Interviewer: The target is a bacterial BrnT family toxin: MYNYAYNIQMAYQWDNNKAATNLRKHGIDFADAVSVFSDDLAITIPDERFNEERFITIGVDALGRVLVVIYTWRDQEIRLISARPATRQEQRQYFEG

The starting antibody Fv, numbered sequentially along each chain, is: VH: EVQLVQSGAEVKKPGESLKISCKGSGYIFSLFSLGWVRQMPGKGLEWMGIILLQINDTRYSPSFQGQVTISADKSITTAYLQWSSLKASDTAMYYCARDPIPGIDPNIHWGQGTLVTVSS VL: DIVMTQTPLSSPVTLGQPASISCRSSQSLLDDDGDTELYWLQQRPGQPPRLLIYEVSNRASGVPDRFSGSGAGTDFTLKISRVEAEDVGVYYCMQGVDIPITFGGGTKVEIK

Predicted complex (target, then binder):
């Protein structure tokens, strides 16, 4: 079962069970995490750890948190897979890069 | 110090309703998820379900969906497990547990348990 | 549902000798973040469970270093290097990858 969230520029989706698991594990609500995609300074790289095409975005959300968001593209929408706070090293990468 | 304090033991008859509680303290209550675990006499652990307190959403194991209700009152930092009509097979120890968030607290904190006995 | 299978069911051990507990999952416990969500719990007689090991091999705070965890994928092991009297109890593996959360059937460690 998928939920949609929209912002001015993009449409988002996610699996409700993955969202619940992510909130349980990381304390991050996917609906809040999508705001990292409005961060013009966000860093995006491919995630090569899995057999499907995935991407990692490190950015600042609307609550001022530096998050790491894993996602894929589905039908021109961003499908969230996980979202977590950035580690200190990842925060340094974001602010120094 | 994180503490989960559960309500006391219950002795009930089949068909009666029951609501047991789990009061959390020593942490930001709404940040973490709380789960309920059943342990029948002499048996292992069974996960019943969880409440995601940030969004007030509940998820149940298929075995317990429709059998119990999980809820919470954030104003008194208390979670609840309730039955509308108890069965003898509900006789068990019930634990609440706070799930870990590895970047904040990787531990699982458990309540002391509530023994529920349902008999004629 | 992810099935967690523990062996042995019972592990009688002489004081000071090692104990080893196996847990096998029906599918990989690797999550989308690259973490392996395998946990070990201890339940002493008459007590609630407590966390011993999180994410395969990390000891929880206050857990003695005689407890160690290892494994990957679907095969995991908890070892107690020298069993002490306070280690008597039931040990459970638990997966945290998918809801519903599931446990192994438990392994009773006792002094013979």
């Amino acid at each position: 079962m998928y939920n949609y969230a929209y912002n001015i520029q993009m449409a988002y989706q996610w699996d409700n069970n993955k969202a619940a698991t992510n909130l349980r594990k990381h304390g991050i609500d996917f609906a809040d995490a999508v705001s990292v995609f409005s961060d013009d300074l966000a860093i995006t790289i491919p995630d090569e750890r899995f057999n499907e095409e995935r991407f990692i975005t490190i950015g600042v959300d609307a609550l001022g948190r530096v998050l790491v968001v894993i996602y894929t593209w589905r039908d021109q929408e961003i499908r969230l897979i996980s979202a977590r706070p950035a580690t200190r090293q990842e925060q340094r990468q974001y602010f120094e890069g | 110090e994180v503490q989960l304090v559960q309500s006391g033991a219950e002795v009930k008859k089949p068909g009666e309703s029951l609501k047991i509680s789990c009061k959390g303290s020593g942490y930001i209550f709404s940040l973490f998820s709380l789960g309920w675990v059943r342990q029948m006499p002499g048996k292992g652990l069974e996960w019943m379900g969880i409440i995601l307190l940030q969004i007030n959403d509940t998820r149940y194991s298929p075995s317990f969906q429709g059998q119990v209700t999980i809820s919470a009152d954030k104003s008194i930092t208390t979670a609840y497990l309730q039955w509308s009509s108890l069965k003898a097979s509900d006789t068990a120890m019930y634990y609440c547990a706070r799930d870990p968030i590895p970047g904040i607290d990787p531990n699982i904190h458990w309540g002391q348990g509530t023994l529920v006995t349902v008999s004629s | 549902d992810i099935v967690m299978t523990q062996t042995p069911l019972s592990s009688p051990v002489t004081l000071g000798q090692p104990a080893s507990i196996s847990c096998r999952s029906s599918q990989s416990l690797l999550d989308d973040d690259g973490d392996t969500e395998l946990y070990w719990l201890q339940q002493r007689p008459g007590q609630p469970p407590r966390l011993l090991i999180y994410e395969v091999s990390n000891r929880a705070s206050g857990v003695p270093d005689r407890f160690s965890g290892s494994g990957a994928g679907t095969d995991f092991t908890l070892k107690i290097s020298r069993v002490e009297a306070e280690d008597v109890g039931v040990y459970y593996c638990m997966q945290g990858v998918d809801i519903p959360i599931t446990f192994g059937g438990g392994t009773k460690v006792e002094i013979k």

Where do they meet?

Designer: Mainly at the target helix from Asn16 to His26. Heavy-chain CDR-H2 covers the target's Ala20, Leu23 and Arg24, while light-chain Asp31, Asp33, Asp35 and Glu37, in CDR-L1, surround target Lys25. Every structure and binding effect described here is computed, not measured.

Interviewer: Consider heavy-chain aspartate 99 to glutamine with isoleucine 101 to proline. Does this step raise, lower, or preserve binding?

Designer: It preserves predicted binding. In CDR-H3, Gln99 still lies against target Arg24 but loses the salt bridge, and Pro101 gives up contact with target Lys25 and His26. Those interactions seem dispensable. The parent sequence, meaning the best so far, changes only on improvement, so it stays.

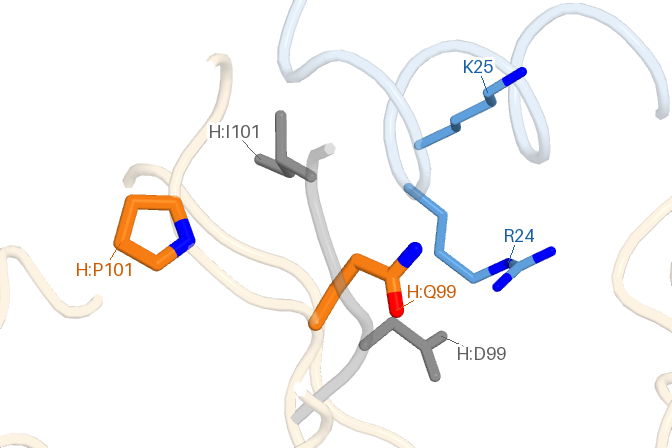
Heavy-chain aspartate 99 to glutamine and isoleucine 101 to proline near target Arg24 and Lys25, old binder overlaid on the new pose, with old side chains gray, new ones orange and target residues blue. Throughout, dashed lines are the polar contacts of just the one model drawn; some don't hold up in repeat predictions, and the text doesn't count them.

Interviewer: Tell me if light-chain aspartate 32 to tryptophan compromises binding.

Designer: Yes, predicted binding is severely compromised. Asp32 forms salt bridges with target Lys18 and Arg54 and touches Ile81. The variant has no reliable modelled placement, but a bulky, neutral ring plausibly suits this positive patch poorly.

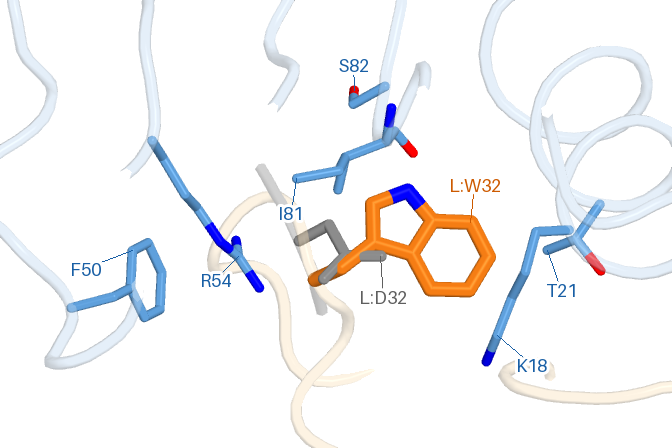
Light-chain aspartate 32 to tryptophan, with target Lys18, Arg54 and Ile81.

Interviewer: With heavy-chain isoleucine 50 to alanine and light-chain aspartate 35 to isoleucine, would the antibody hold on more firmly?

Designer: No, far less firmly, by prediction. Ile50 rests against target Arg24, and Asp35 pairs with target Lys25. The new arrangement is uncertain; lost packing, lost charge or both could be responsible.

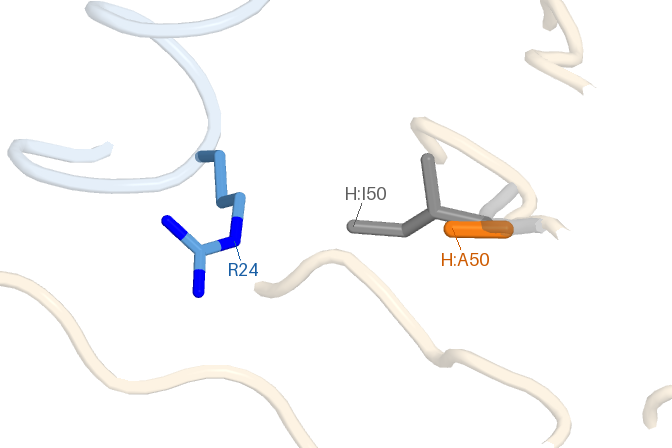
Heavy-chain isoleucine 50 to alanine beside target Arg24, overlaid on the parent's pose.

Interviewer: Consider heavy-chain proline 102 to lysine with light-chain aspartate 98 to threonine. What happens to binding?

Designer: Predicted binding rises, and both mutations enter the parent sequence. Where Pro102 leaned on target Lys25, Lys102 makes a backbone-to-backbone hydrogen bond with it and contacts target His26. Unlike proline, lysine has a backbone NH and more freedom to turn, which may help. Thr98, in CDR-L3, only grazes target Thr21, where Asp98 had no lasting contact. Neither mutation can be credited alone.

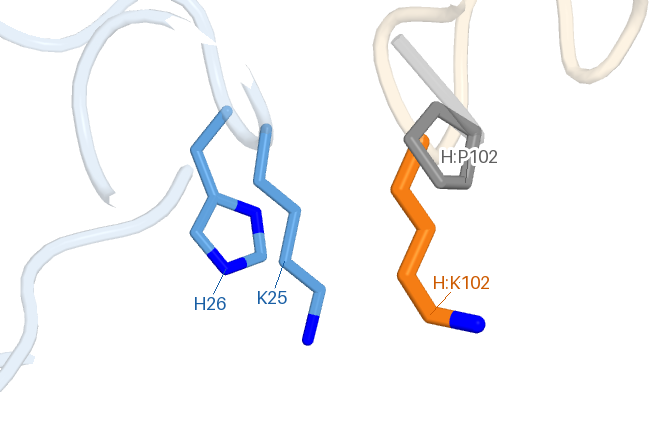
Heavy-chain proline 102 to lysine, with target Lys25 and His26.

Interviewer: Tell me if heavy-chain leucine 52 to lysine with proline 100 to glutamate compromises binding.

Designer: Yes, the predicted loss is large. Leu52 covers target Ala20, Leu23 and Arg24, while Pro100 skims Arg24 and Lys25. The variant cannot be placed with confidence. A charge on that largely nonpolar helix face may be costly, though replacing the proline could also disturb CDR-H3.

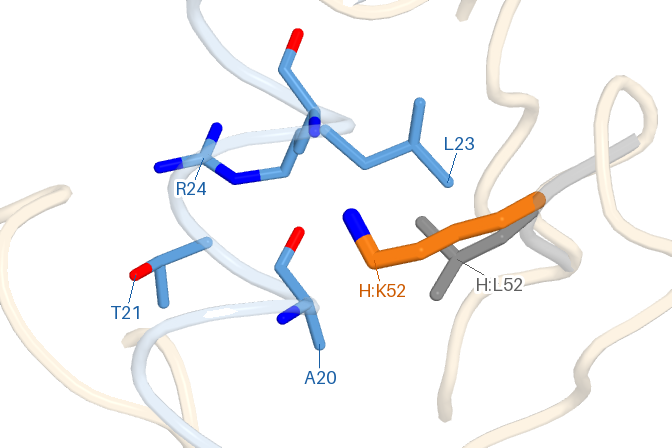
Heavy-chain leucine 52 to lysine near target Ala20, Leu23 and Arg24, overlaid on the parent's pose.

Interviewer: Would heavy-chain isoleucine 101 to lysine with light-chain glycine 96 to methionine give a firmer hold?

Designer: Yes, a firmer predicted hold, and both are carried forward. Lys101 trades contact with target His26 for hydrogen bonds to the backbone of Leu23 and Arg24, near the helix end, where exposed carbonyls welcome a positive group. Met96 keeps glycine's backbone hydrogen bond to target Arg24 and adds packing against it. That arginine loses its salt bridge to heavy-chain Asp99 and its contact with light-chain Ile101, apparently an affordable exchange.

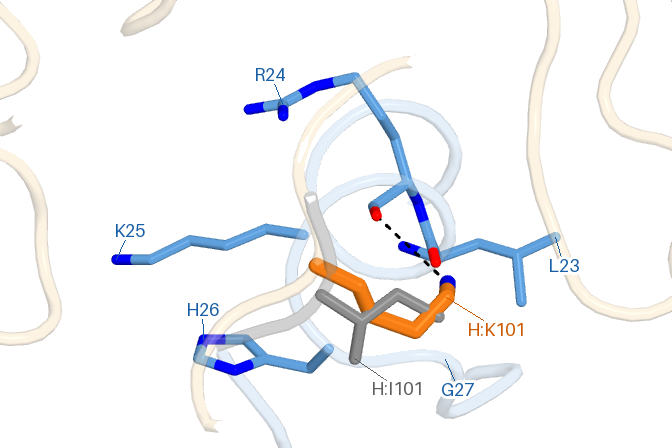
Heavy-chain isoleucine 101 to lysine, with target Leu23, Arg24 and His26.

Interviewer: Consider heavy-chain lysine 101 to methionine with light-chain threonine 98 to asparagine. Is binding raised, lowered, or preserved?

Designer: Preserved, in the prediction, so the parent sequence stands. Met101 settles against target His26 and Gly27 in place of lysine's hydrogen bonds, and Asn98 loses the faint touch on target Thr21. The lysine's bonds therefore look replaceable.

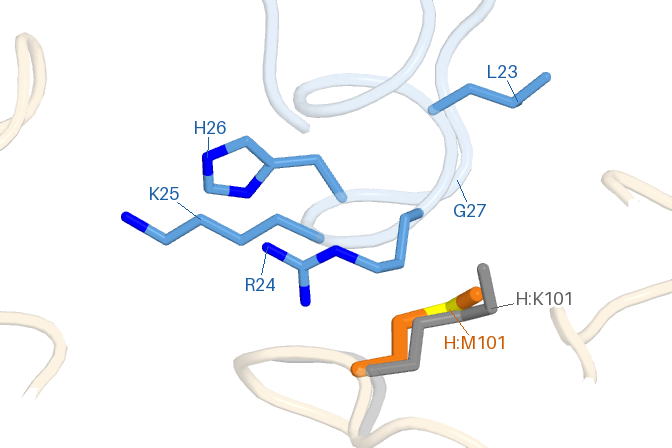
Heavy-chain lysine 101 to methionine, with target Leu23 through Gly27.

Interviewer: Tell me if heavy-chain arginine 59 to lysine with proline 100 to aspartate compromises binding.

Designer: No, predicted binding is intact, though neither is kept. Lys59 meets target Ala20 as arginine did, and Asp100 loses proline's marginal contacts. Heavy-chain Asp99 regains its salt bridge to target Arg24 while heavy-chain Lys101 loses its hydrogen bonds, so the changes may offset each other.

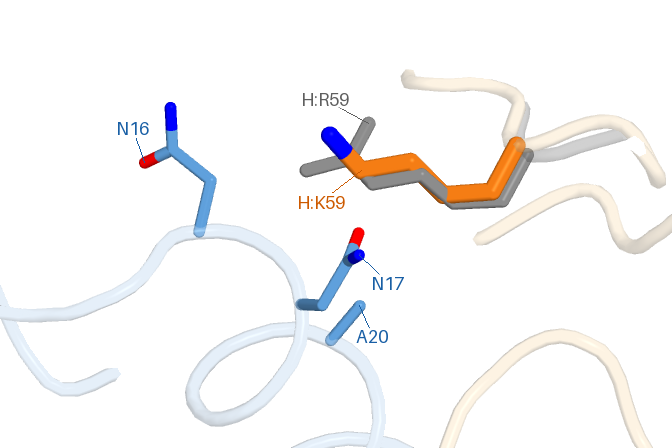
Heavy-chain arginine 59 to lysine, with target Asn16, Asn17 and Ala20.

Interviewer: With light-chain glutamate 37 to phenylalanine, would the antibody hold on more firmly?

Designer: No, it is expected to hold far less firmly. The ring still touches target Lys25 but cannot replace glutamate's salt bridge. As this mutation comes alone, it suggests that the position needs charge pairing more than simple contact.

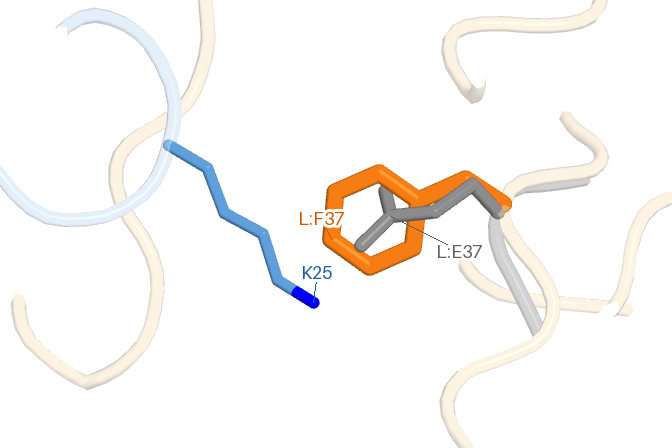
Light-chain glutamate 37 to phenylalanine, with target Lys25.

Interviewer: Consider light-chain proline 100 to tyrosine. Does it raise, lower, or preserve binding?

Designer: It raises predicted binding and joins the parent sequence. Pro100 makes no consistent contact, and Tyr100 merely brushes target Asn17. However, light-chain Thr98 gains a backbone hydrogen bond to target Arg24, and light-chain Ile99 now reaches target Ala20. The benefit may be indirect, with CDR-L3 settling better against the helix.

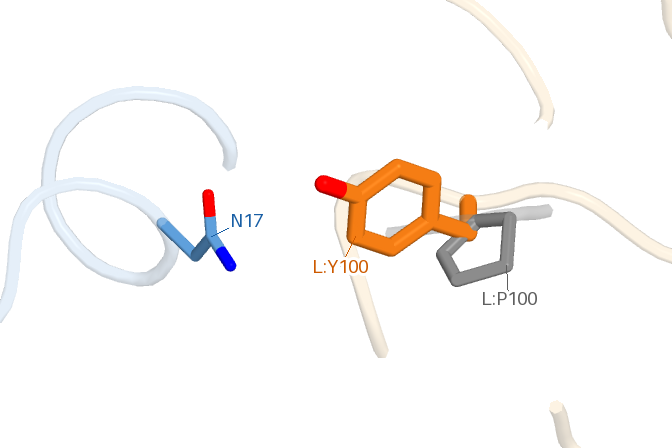
Light-chain proline 100 to tyrosine, with target Asn17.

Interviewer: Tell me if heavy-chain isoleucine 55 to valine compromises binding.

Designer: No, computed binding is about the same, and Ile55 stays. Both branched, nonpolar side chains reach target Leu23, so isoleucine's extra carbon seems to matter little.

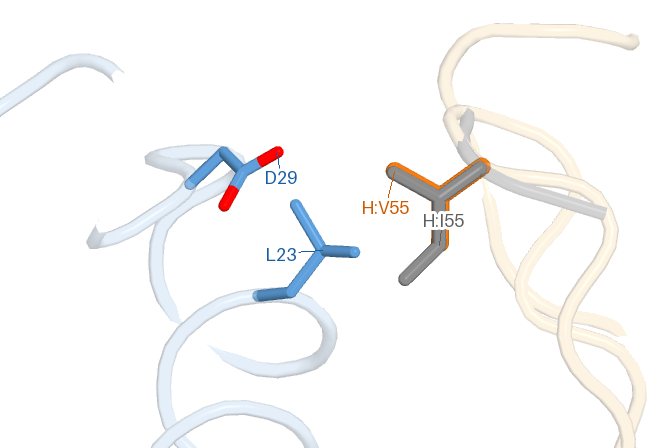
Heavy-chain isoleucine 55 to valine, with target Leu23 and Asp29.

Interviewer: Would light-chain aspartate 32 to glutamine with aspartate 33 to glutamine give a firmer hold?

Designer: No, a much weaker predicted hold. Gln32 replaces salt bridges to target Lys18 and Arg54 with a hydrogen bond to Arg54. Gln33 keeps hydrogen bonds to target Arg49 and Ser82 but loses the salt bridge to Lys25. Both remain in contact, so the missing negative charge is the likely cause, though their shares cannot be separated.

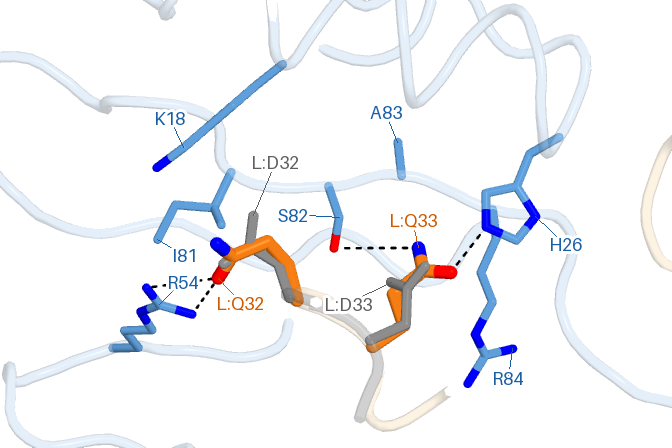
Light-chain aspartates 32 and 33 to glutamine, with target Lys18, His26, Arg54 and Ser82.

Interviewer: Consider heavy-chain leucine 52 to tryptophan with light-chain methionine 96 to aspartate. How does binding respond?

Designer: Predicted binding falls sharply. Trp52 touches target Arg24 but loses leucine's contacts with Ala20 and Leu23, and neighbouring heavy-chain Gln54 lets go of target Gly27. Asp96 swaps methionine's packing on target Arg24 for a salt bridge. The ring may be too large, or the lost methionine may matter; either way, new charge pairing does not compensate.

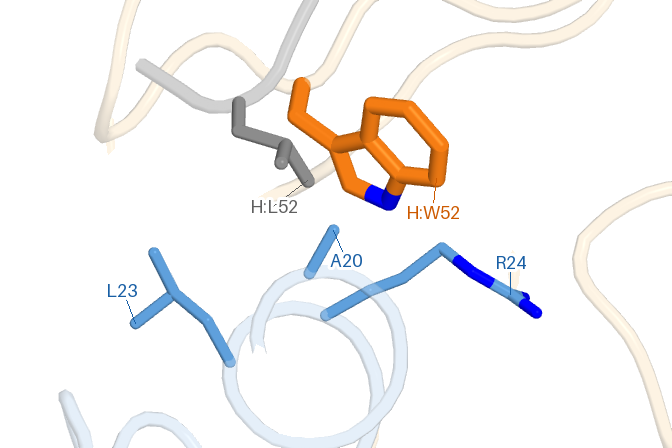
Heavy-chain leucine 52 to tryptophan, with target Ala20, Leu23 and Arg24.

Interviewer: Tell me if heavy-chain arginine 59 to glutamine with light-chain methionine 96 to histidine compromises binding.

Designer: Yes, modelled binding is compromised. Gln59 hardly reaches target Asn17, to which arginine was hydrogen-bonded. His96 keeps methionine's contacts with target Arg24 and even adds a hydrogen bond. The lost Asn17 bond may matter, but the contacts do not settle the cause.

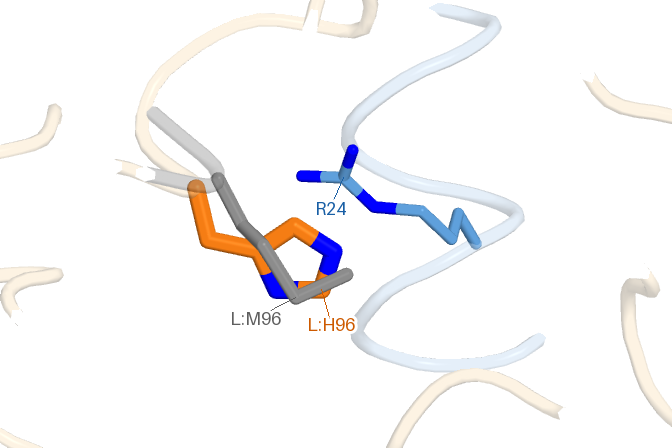
Light-chain methionine 96 to histidine, with target Arg24.

Interviewer: With heavy-chain glutamine 54 to leucine, would the antibody hold on more firmly?

Designer: No, about as firmly as before, by prediction, so Gln54 stays. Leucine still lies against target Leu23 but cannot hydrogen-bond to the backbone of Gly27, which suggests that bond is optional.

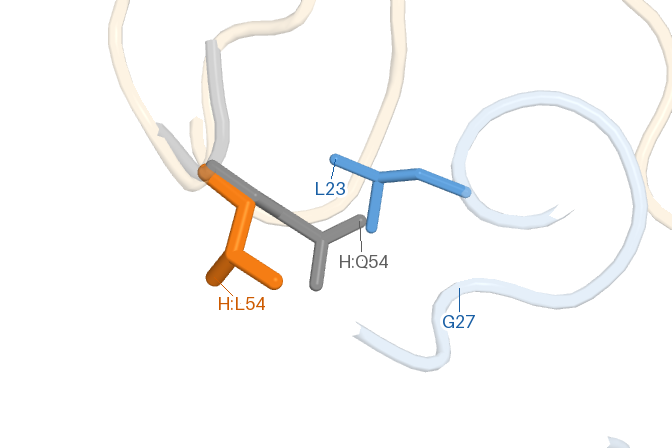
Heavy-chain glutamine 54 to leucine, with target Leu23 and Gly27.

Interviewer: Consider heavy-chain serine 30 to threonine with lysine 101 to isoleucine. Does this step raise, lower, or preserve binding?

Designer: It preserves predicted binding, and neither is adopted. Position 30, in CDR-H1, has no stable target contact either way. Ile101 touches target His26 without lysine's hydrogen bonds. This hints that light-chain Met96 mattered more when it arrived alongside heavy-chain Lys101, although no step isolates it.

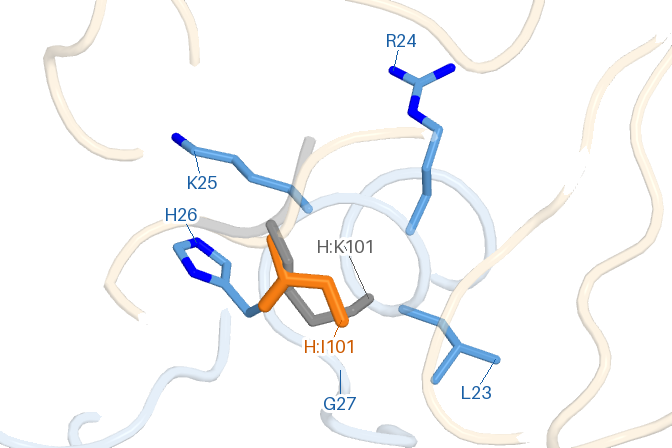
Heavy-chain lysine 101 to isoleucine, with target Leu23, Arg24 and His26.

Interviewer: Which design ranks highest overall?

Designer: The one with heavy-chain Lys101 and Lys102 and light-chain Met96, Thr98 and Tyr100. Its predicted binding is far better than the starting antibody's, and its interface is confidently modelled. Its sequence is: VH: EVQLVQSGAEVKKPGESLKISCKGSGYIFSLFSLGWVRQMPGKGLEWMGIILLQINDTRYSPSFQGQVTISADKSITTAYLQWSSLKASDTAMYYCARDPKKGIDPNIHWGQGTLVTVSS VL: DIVMTQTPLSSPVTLGQPASISCRSSQSLLDDDGDTELYWLQQRPGQPPRLLIYEVSNRASGVPDRFSGSGAGTDFTLKISRVEAEDVGVYYCMQMVTIYITFGGGTKVEIK

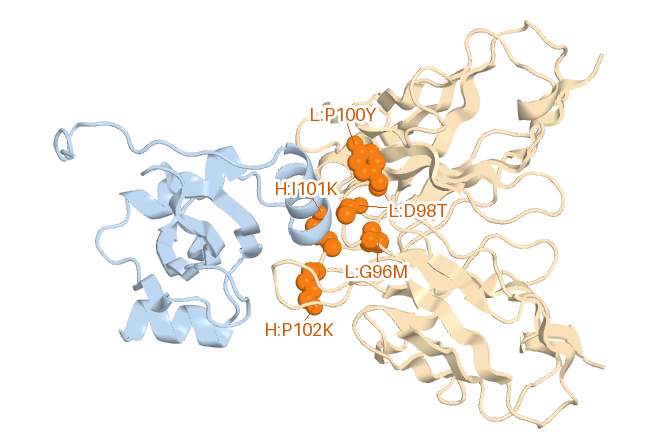
The whole final complex, target pale blue and antibody pale orange, with side chains that differ from the start as orange spheres.

Interviewer: What does this target want from a binder?

Designer: The predictions favor an acidic CDR-L1, with light-chain Asp31, Asp33, Asp35 and Glu37 around target Lys25, and light-chain Asp32 facing target Lys18 and Arg54. They also favor medium-sized nonpolar side chains at heavy-chain 50 and 52 against the helix, and light-chain Met96 alongside target Arg24, though that evidence comes from paired mutations. Tyrosine at light-chain 100, and possibly lysine at heavy-chain 102, do better than proline, perhaps by helping the loops make backbone hydrogen bonds.

Heavy-chain 54, 55 and 101 tolerate the alternatives tried. What the predictions argue against is neutralizing the CDR-L1 acids, even with polar glutamine, and probably putting charge or a bulky ring at heavy-chain 52.